Mutating a nanobody against a Halieaceae GFA family protein

The target was a GFA family protein from Halieaceae, possibly a single domain of it: MDGIGGFATGHCACGDISYRMLSPPMIVHCCHCSWCQRETGSAFAVNALIERDRLEIDSSPVETTRRPSASGQGQTVHSCPRCRTVLWSHYNYAGIGAKIAFVRAGTLDDPGLAPPDVHIFTSTKQSWLPLPGNSLAYPE

The starting nanobody, numbered sequentially rather than by an antibody scheme, was: EVKLVESGGGLVQPGGSLRLSCAASGSTFSIAIVGWYRQTPGKQRDLVADIDFDDDLSYGDSVKGRFTISRDNTKNTVYLQMNSLKPEDTAVYYCYGVSFFDREYWGQGTQVTVSS

The predicted pose of the binder on its target:
Amino acid sequence: MDGIGGFATGHCACGDISYRMLSPPMIVHCCHCSWCQRETGSAFAVNALIERDRLEIDSSPVETTRRPSASGQGQTVHSCPRCRTVLWSHYNYAGIGAKIAFVRAGTLDDPGLAPPDVHIFTSTKQSWLPLPGNSLAYPE
Amino acid sequence: EVKLVESGGGLVQPGGSLRLSCAASGSTFSIAIVGWYRQTPGKQRDLVADIDFDDDLSYGDSVKGRFTISRDNTKNTVYLQMNSLKPEDTAVYYCYGVSFFDREYWGQGTQVTVSS
Repeated sequence: MDGIGGFATGHCACGDISYRMLSPPMIVHCCHCSWCQRETGSAFAVNALIERDRLEIDSSPVETTRRPSASGQGQTVHSCPRCRTVLWSHYNYAGIGAKIAFVRAGTLDDPGLAPPDVHIFTSTKQSWLPLPGNSLAYPE
Repeated sequence: EVKLVESGGGLVQPGGSLRLSCAASGSTFSIAIVGWYRQTPGKQRDLVADIDFDDDLSYGDSVKGRFTISRDNTKNTVYLQMNSLKPEDTAVYYCYGVSFFDREYWGQGTQVTVSS
């Protein structure tokens, strides 16, 4: 299941879409913002940030959708058209989004390979969810 | 949250040089683009120069060849070396950053005046 010559592999819930991360992520974010909570139906979203050219997609075209972003230039979300699993996203500001993929860490074949390095937007973190000791955390 | 602080502005003669500094603090890991805009009274802010996380550089047309952006990651500091200054370069220079999350950060600005 692990990718040959890479860091990790992942797939959507139904298996139609799979990918390989060719290197470790630049950083793993645990995002506690209200949008991530609503989108996931959970307390947070965990994203592994990786240069797009180090993320290989092994399958049929993914479905894309757009959502708003702070600058108004939007965010593009890539999901499986059959099972609707979100696999990765990127922002569209200044072309930087095209260079960086936010891989949804829960879709890794072994999500334990990408523990959060940092917690962001903790100003909207659910109060019933304590963070691990020594967590690096930012309100926004 | 990222805080950007500029320094190095001042009065300089035409043809002279200045170096601006922008020190970043806070969640600097999140900065995807950092650089400089400038503004004259009554006008919009114009891009002077920026540098992204992958060291790709962009320059405004009016400063290309005269200004050089660089950074020192060990100090979380970005520099703008301004050579061959002209009166038209007189402006408030703002340090500017964009996070990987499409959030914008601005410094307070530093005045550069090119006058004989």

All structures and effects described here were predicted by computer and judged at the modelled interface, not measured.

1. The first design carried D52->E in the binder's CDR2, where the aspartate lay against target I96 and formed a salt bridge with target K99. The modelled interface improved. E52 kept the salt bridge, although the I96 contact dropped away, as did packing between binder R103 and target E140. The longer acid may have reached the lysine more comfortably, but the contacts alone did not explain the gain. This became the working design.

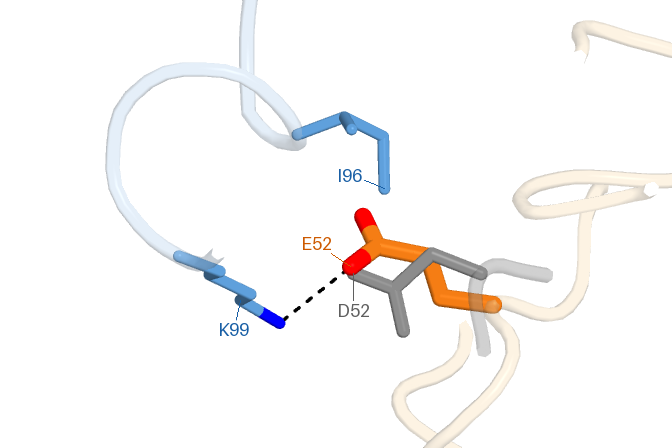
D52->E is shown near target I96 and K99, with the old side chain in gray, the new one in orange and target residues in blue. The close-ups each come from a single predicted structure, whose polar contacts are dashed; the text follows the consensus of the predictions, so the two can differ.

2. In CDR3, F101->P replaced a ring that rested against target H29, Y91 and I120. The design was far less likely to bind, by the model, which could not place it reliably on the target. Proline removes the aromatic surface and constrains the backbone, and either could have unsettled the loop. F101 stayed.

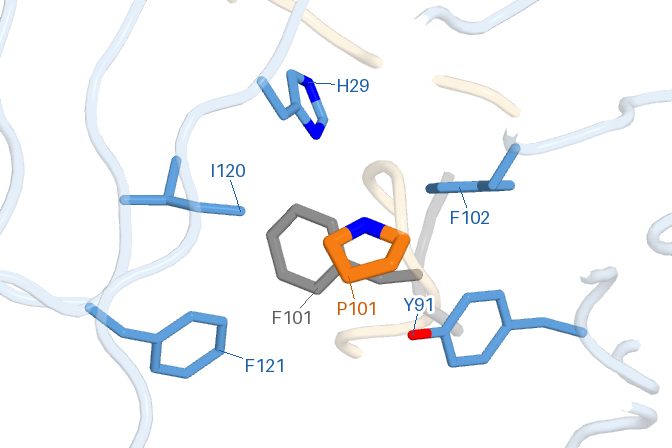
F101->P is shown with target H29, Y91, F102, I120 and F121.

3. D54->Q and D56->F changed CDR2 aspartates that each formed a salt bridge with target K99. Together they were predicted to be very harmful, and no dependable binding pose emerged. Neither replacement is charged, so the loss of acids around the lysine was the likely cause, though their separate roles were not tested. Both aspartates were retained.

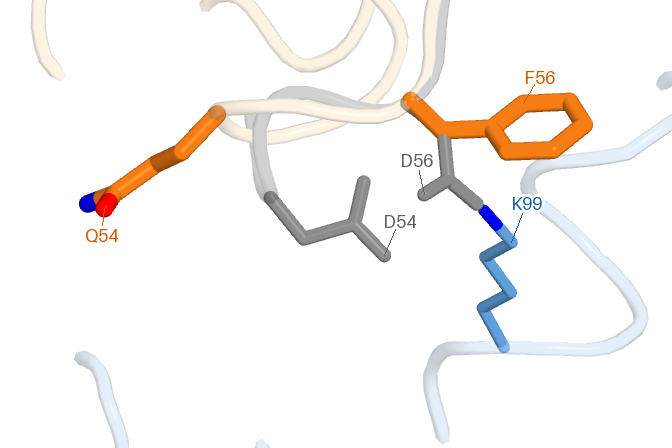
D54->Q and D56->F are shown near target K99, with the variant laid onto the earlier pose.

4. The next design combined S27->G in CDR1 with F100->L in CDR3. The serine had touched target Y138, and the phenylalanine had sat among target M26, L49 and I100. It ranked far worse than the working design. G27 made no consistent contact and L100 reached only L49, while binder F29 lost target V118 and binder F101 lost target Y91. Leucine probably underfilled the hydrophobic patch, and glycine may have loosened CDR1. Neither was kept.

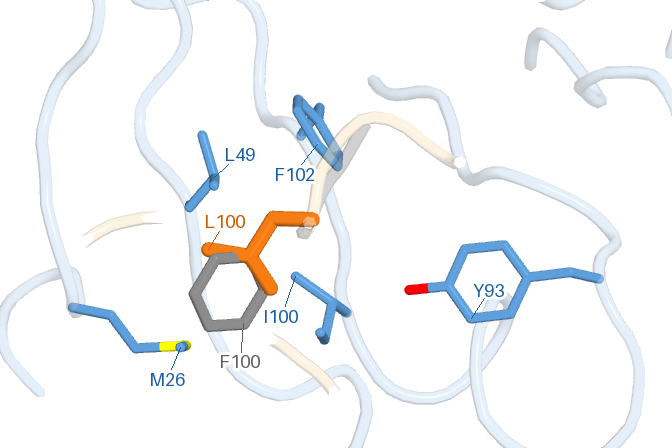
F100->L is shown with target M26, L49, Y93, I100 and F102.

5. G26->V altered a CDR1 glycine that only grazed target Y138, and E104->L altered a CDR3 glutamate that lay against target Y93 and hydrogen-bonded to it. The modelled interface deteriorated. V26 settled against Y138, but binder S27 and F29 both lost that residue, and F29 also lost target V118. L104 found no lasting partner. The valine seemed to displace its neighbors, and leucine could not supply the side-chain hydrogen bond. The pair was dropped.

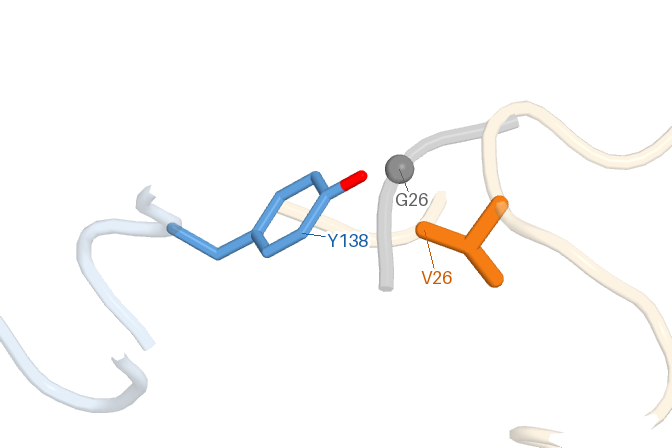
G26->V is shown beside target Y138, with the old binder laid onto the new pose.

6. G26->R, F100->I and D102->Y came together. Binder G26 had brushed target Y138, and F100 had covered target M26, L49 and I100. Binder D102 had hydrogen-bonded to target S69, S71 and the A70 backbone while nestling against Y91 and Y93. The combination was expected to reduce affinity sharply, and its placement on the target was uncertain. Tyrosine may have been too bulky for the aspartate's polar niche, but any of the mutations could have contributed. All were discarded.

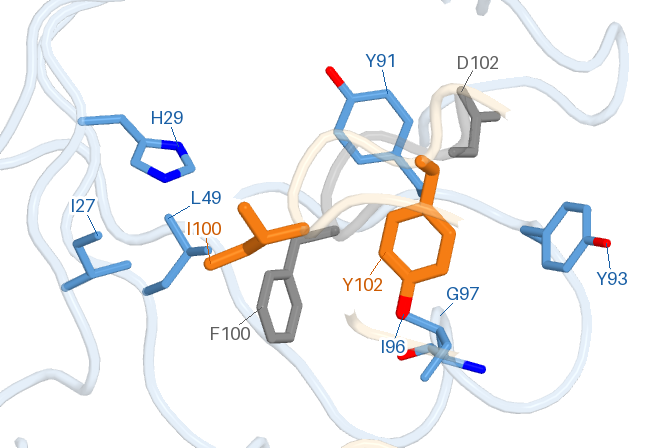
D102->Y and F100->I are laid onto the earlier pose, near target I27, H29, L49, Y91, Y93, I96 and G97.

7. S27->Q and D102->Q put glutamine in place of the serine touching target Y138 and the aspartate bonded to the target's S69–S71 loop. By the model, binding became much less likely. Q27 kept Y138 and added a hydrogen bond to the target's E140 backbone. Q102 still bonded to S71 and touched Y91 and Y93, but lost its bonds to S69 and A70. A short, charged carboxylate probably suited that loop better than a longer, neutral amide. The working design was unchanged.

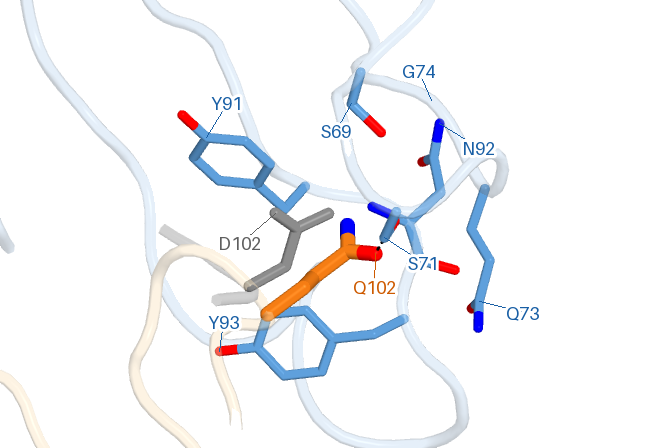
D102->Q is shown with target S69, S71, Q73, G74, Y91, N92 and Y93.

8. This design made S27->F, F101->A and D102->E, at residues that had contacted, respectively, target Y138; target H29, Y91 and I120; and the target's S69–S71 loop with Y91 and Y93. It ranked worse, and the pose shifted. F27 had no stable contact, A101 touched only target F121, and E102 kept S69, A70 and Y91 but lost S71 and Y93. Binder F29 also came away from target I27, V118 and Y138. Losing the ring at 101 may have let the binder slide, although the mutations could not be judged separately. None was carried forward.

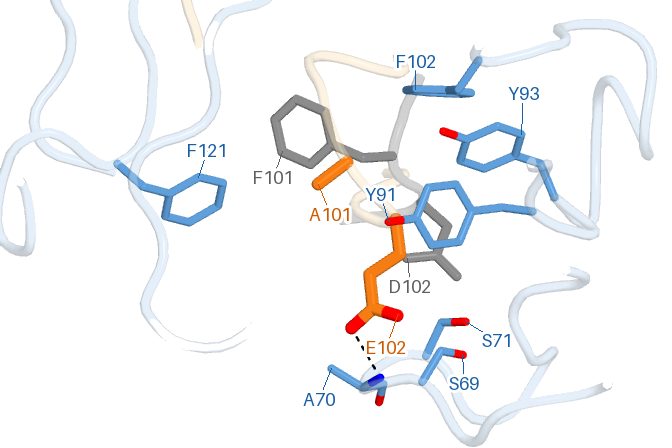
D102->E and F101->A are shown with target S69, A70, S71, Y91, Y93, F102 and F121.

9. Within CDR1, S27->N and I33->L changed residues lying against target Y138 and I96, respectively. The pair was expected to enhance affinity. Both new side chains kept those partners. Hydrogen bonds appeared from the binder's G26 backbone to target Y138 and from binder S30 to target H29, while binder F29 lost target V118 and Y138. The benefit probably came from a resettling of the loop, which could not be credited to either mutation alone. Both entered the working design.

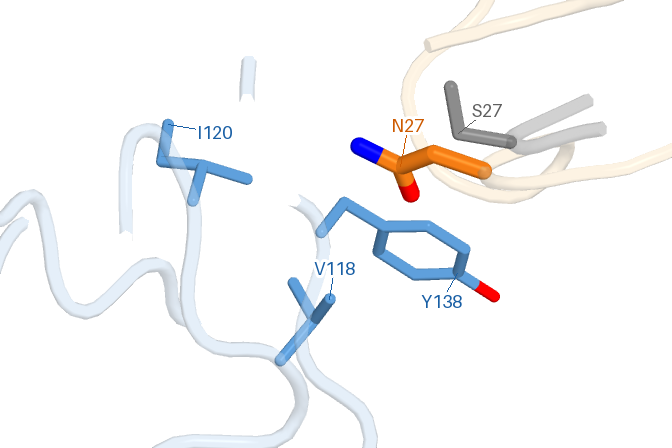
S27->N is shown with target V118, I120 and Y138.

10. F100->Y, F101->Y and E104->H all fell in CDR3. F100 had touched target M26, L49 and I100, with a backbone hydrogen bond to Y93. F101 had touched target H29, Y91, I120 and F121, and E104 by now had no regular partner. The modelled interface improved. Y100 exchanged M26 for target I27 and H29 and kept the rest. Y101 retained the old contacts and reached target E140, hydrogen-bonding to its backbone, while H104 met target S71. Tyrosine plausibly preserved the ring packing while offering a hydroxyl to nearby polar groups, though the histidine may have helped too. All three joined the working design.

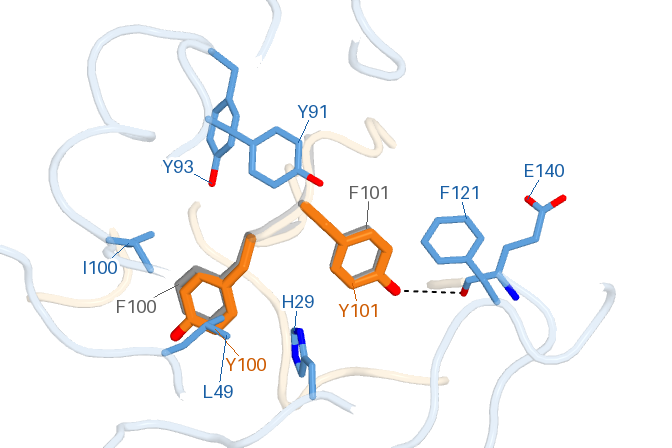
F100->Y and F101->Y are shown with target H29, L49, Y91, Y93, I100, F121 and E140.

11. G26->P replaced the CDR1 glycine whose backbone now hydrogen-bonded to target Y138. The design was less likely to bind, by the model. P26 leaned on Y138 without that bond, and binder F29 regained target I27 and Y138. However, binder S30 lost its bond to target H29, and binder Y100 lost target I27. Binder E1 also gave up a backbone bond with target E140, leaving their like charges close together. Proline is rigid and lacks a backbone NH, so it probably disturbed the loop's hydrogen bonding. Glycine remained.

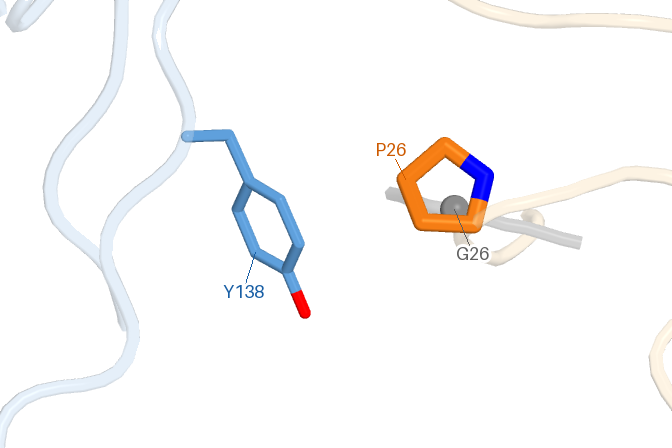
G26->P is shown beside target Y138.

12. V98->L, Y100->R and D102->L were made in CDR3. V98 had rested on target Y93, Y100 on target I27, H29, L49 and I100, and D102 had bonded to target S69 and S71. The set was predicted to be severely harmful, with no trustworthy pose. Placing a charge on a largely hydrophobic patch and a hydrocarbon among hydrogen-bond donors probably mismatched both sites. The effect of L98 was unclear, and the design was set aside.

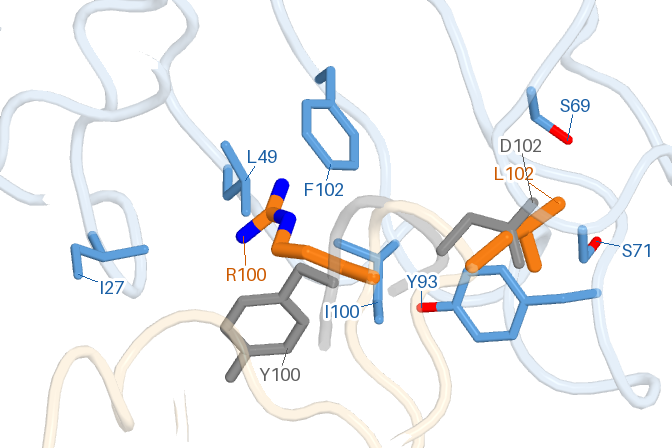
D102->L and Y100->R are laid onto the earlier pose, near target I27, L49, S69, S71, Y93, I100 and F102.

13. Y100->F was joined by R103->K and H104->I. The tyrosine had contacted target I27, H29, L49 and I100; the arginine had lain against target F121 and formed a salt bridge with E140; and the histidine had touched target S71. The ranking worsened. F100 returned to M26 and left I27 and H29. K103 kept the salt bridge and pressed against E140 but lost F121. I104 made no sustained contact, and binder Y101 no longer rested against E140. Several small losses likely added up, so the working design stood.

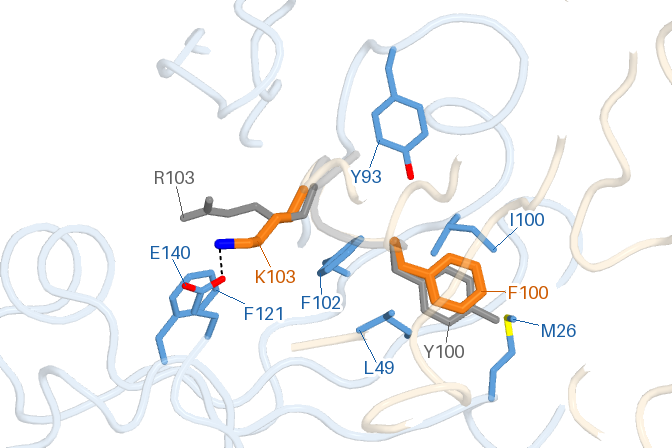
Y100->F and R103->K are shown with target M26, L49, Y93, I100, F102, F121 and E140.

14. N27->V, Y100->V and Y101->I introduced branched hydrophobic side chains. N27 had touched target Y138, while the tyrosines had spanned target I27, H29, L49, Y91, I100, I120, F121 and E140. The mutations were expected to reduce affinity. V27 scarcely reached Y138, V100 lost I27 and H29, and I101 gained target F102 but lost H29 and E140. The hydrogen bonds from binder E1 and S30 also disappeared. The smaller side chains apparently preserved some packing without the tyrosines' reach or polarity. They were not adopted.

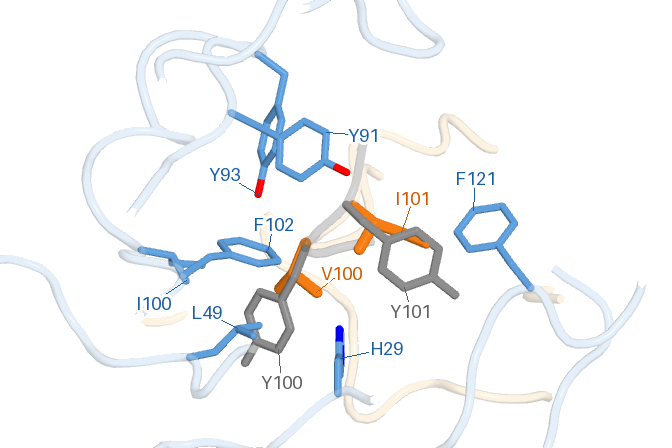
Y100->V and Y101->I are shown with target H29, L49, Y91, Y93, I100, F102 and F121.

15. Y100->W enlarged the CDR3 ring that lay against target I27, H29, L49 and I100. The modelled interface deteriorated greatly. W100 kept L49, I100 and the backbone bond to target Y93, but traded I27 and H29 for target M26 and F102. That swap hardly explained so large a drop, since phenylalanine had also missed I27 and H29. The indole may simply have been too big to fit without strain. Y100 was kept.

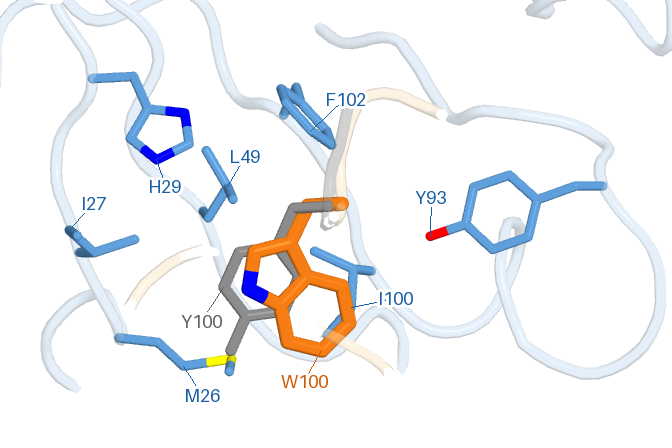
Y100->W is shown with target M26, I27, H29, L49, Y93, I100 and F102.

The best overall was design 10, which carried S27->N, I33->L, D52->E, F100->Y, F101->Y and E104->H. It ranked far better than the starting nanobody and had a confidently predicted interface. Its sequence was: EVKLVESGGGLVQPGGSLRLSCAASGNTFSIALVGWYRQTPGKQRDLVADIEFDDDLSYGDSVKGRFTISRDNTKNTVYLQMNSLKPEDTAVYYCYGVSYYDRHYWGQGTQVTVSS

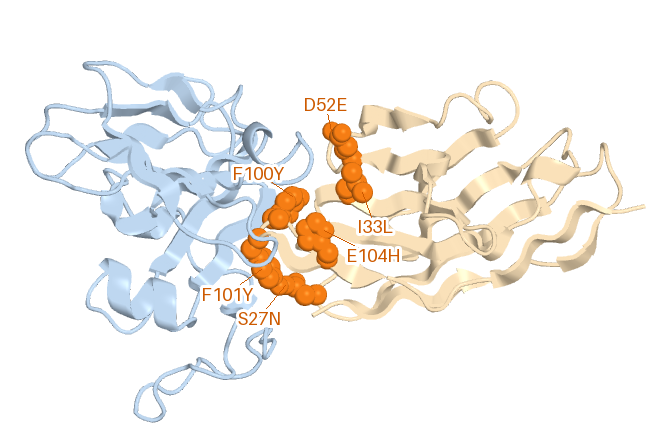
The final complex is shown with the target in pale blue, the binder in pale orange and the side chains that differ from the start as orange spheres.

For this target, the predictions favored an interface carried by CDR3, with single aromatic rings at binder positions 100 and 101. Tyrosines served in the best design, covering the surface around target H29, L49, I100 and I120 and reaching E140. They also favored aspartate at 102 for target S69 and S71, since every design that replaced it ranked lower, though always alongside other mutations. Binder R103 paired with target E140, and H104 touched S71. In CDR2, the model preferred acids around target K99, with glutamate at 52 and aspartates at 54 and 56. In CDR1, it preferred G26 and N27 beside target Y138, with L33 against target I96.

The clearest things to avoid, each tested alone, were proline at binder 26 or 101 and tryptophan at 100. The combined mutations also argued against aliphatic side chains at 100 and 101, a positive charge at 100, longer or neutral residues at 102, and stripping the acids from CDR2.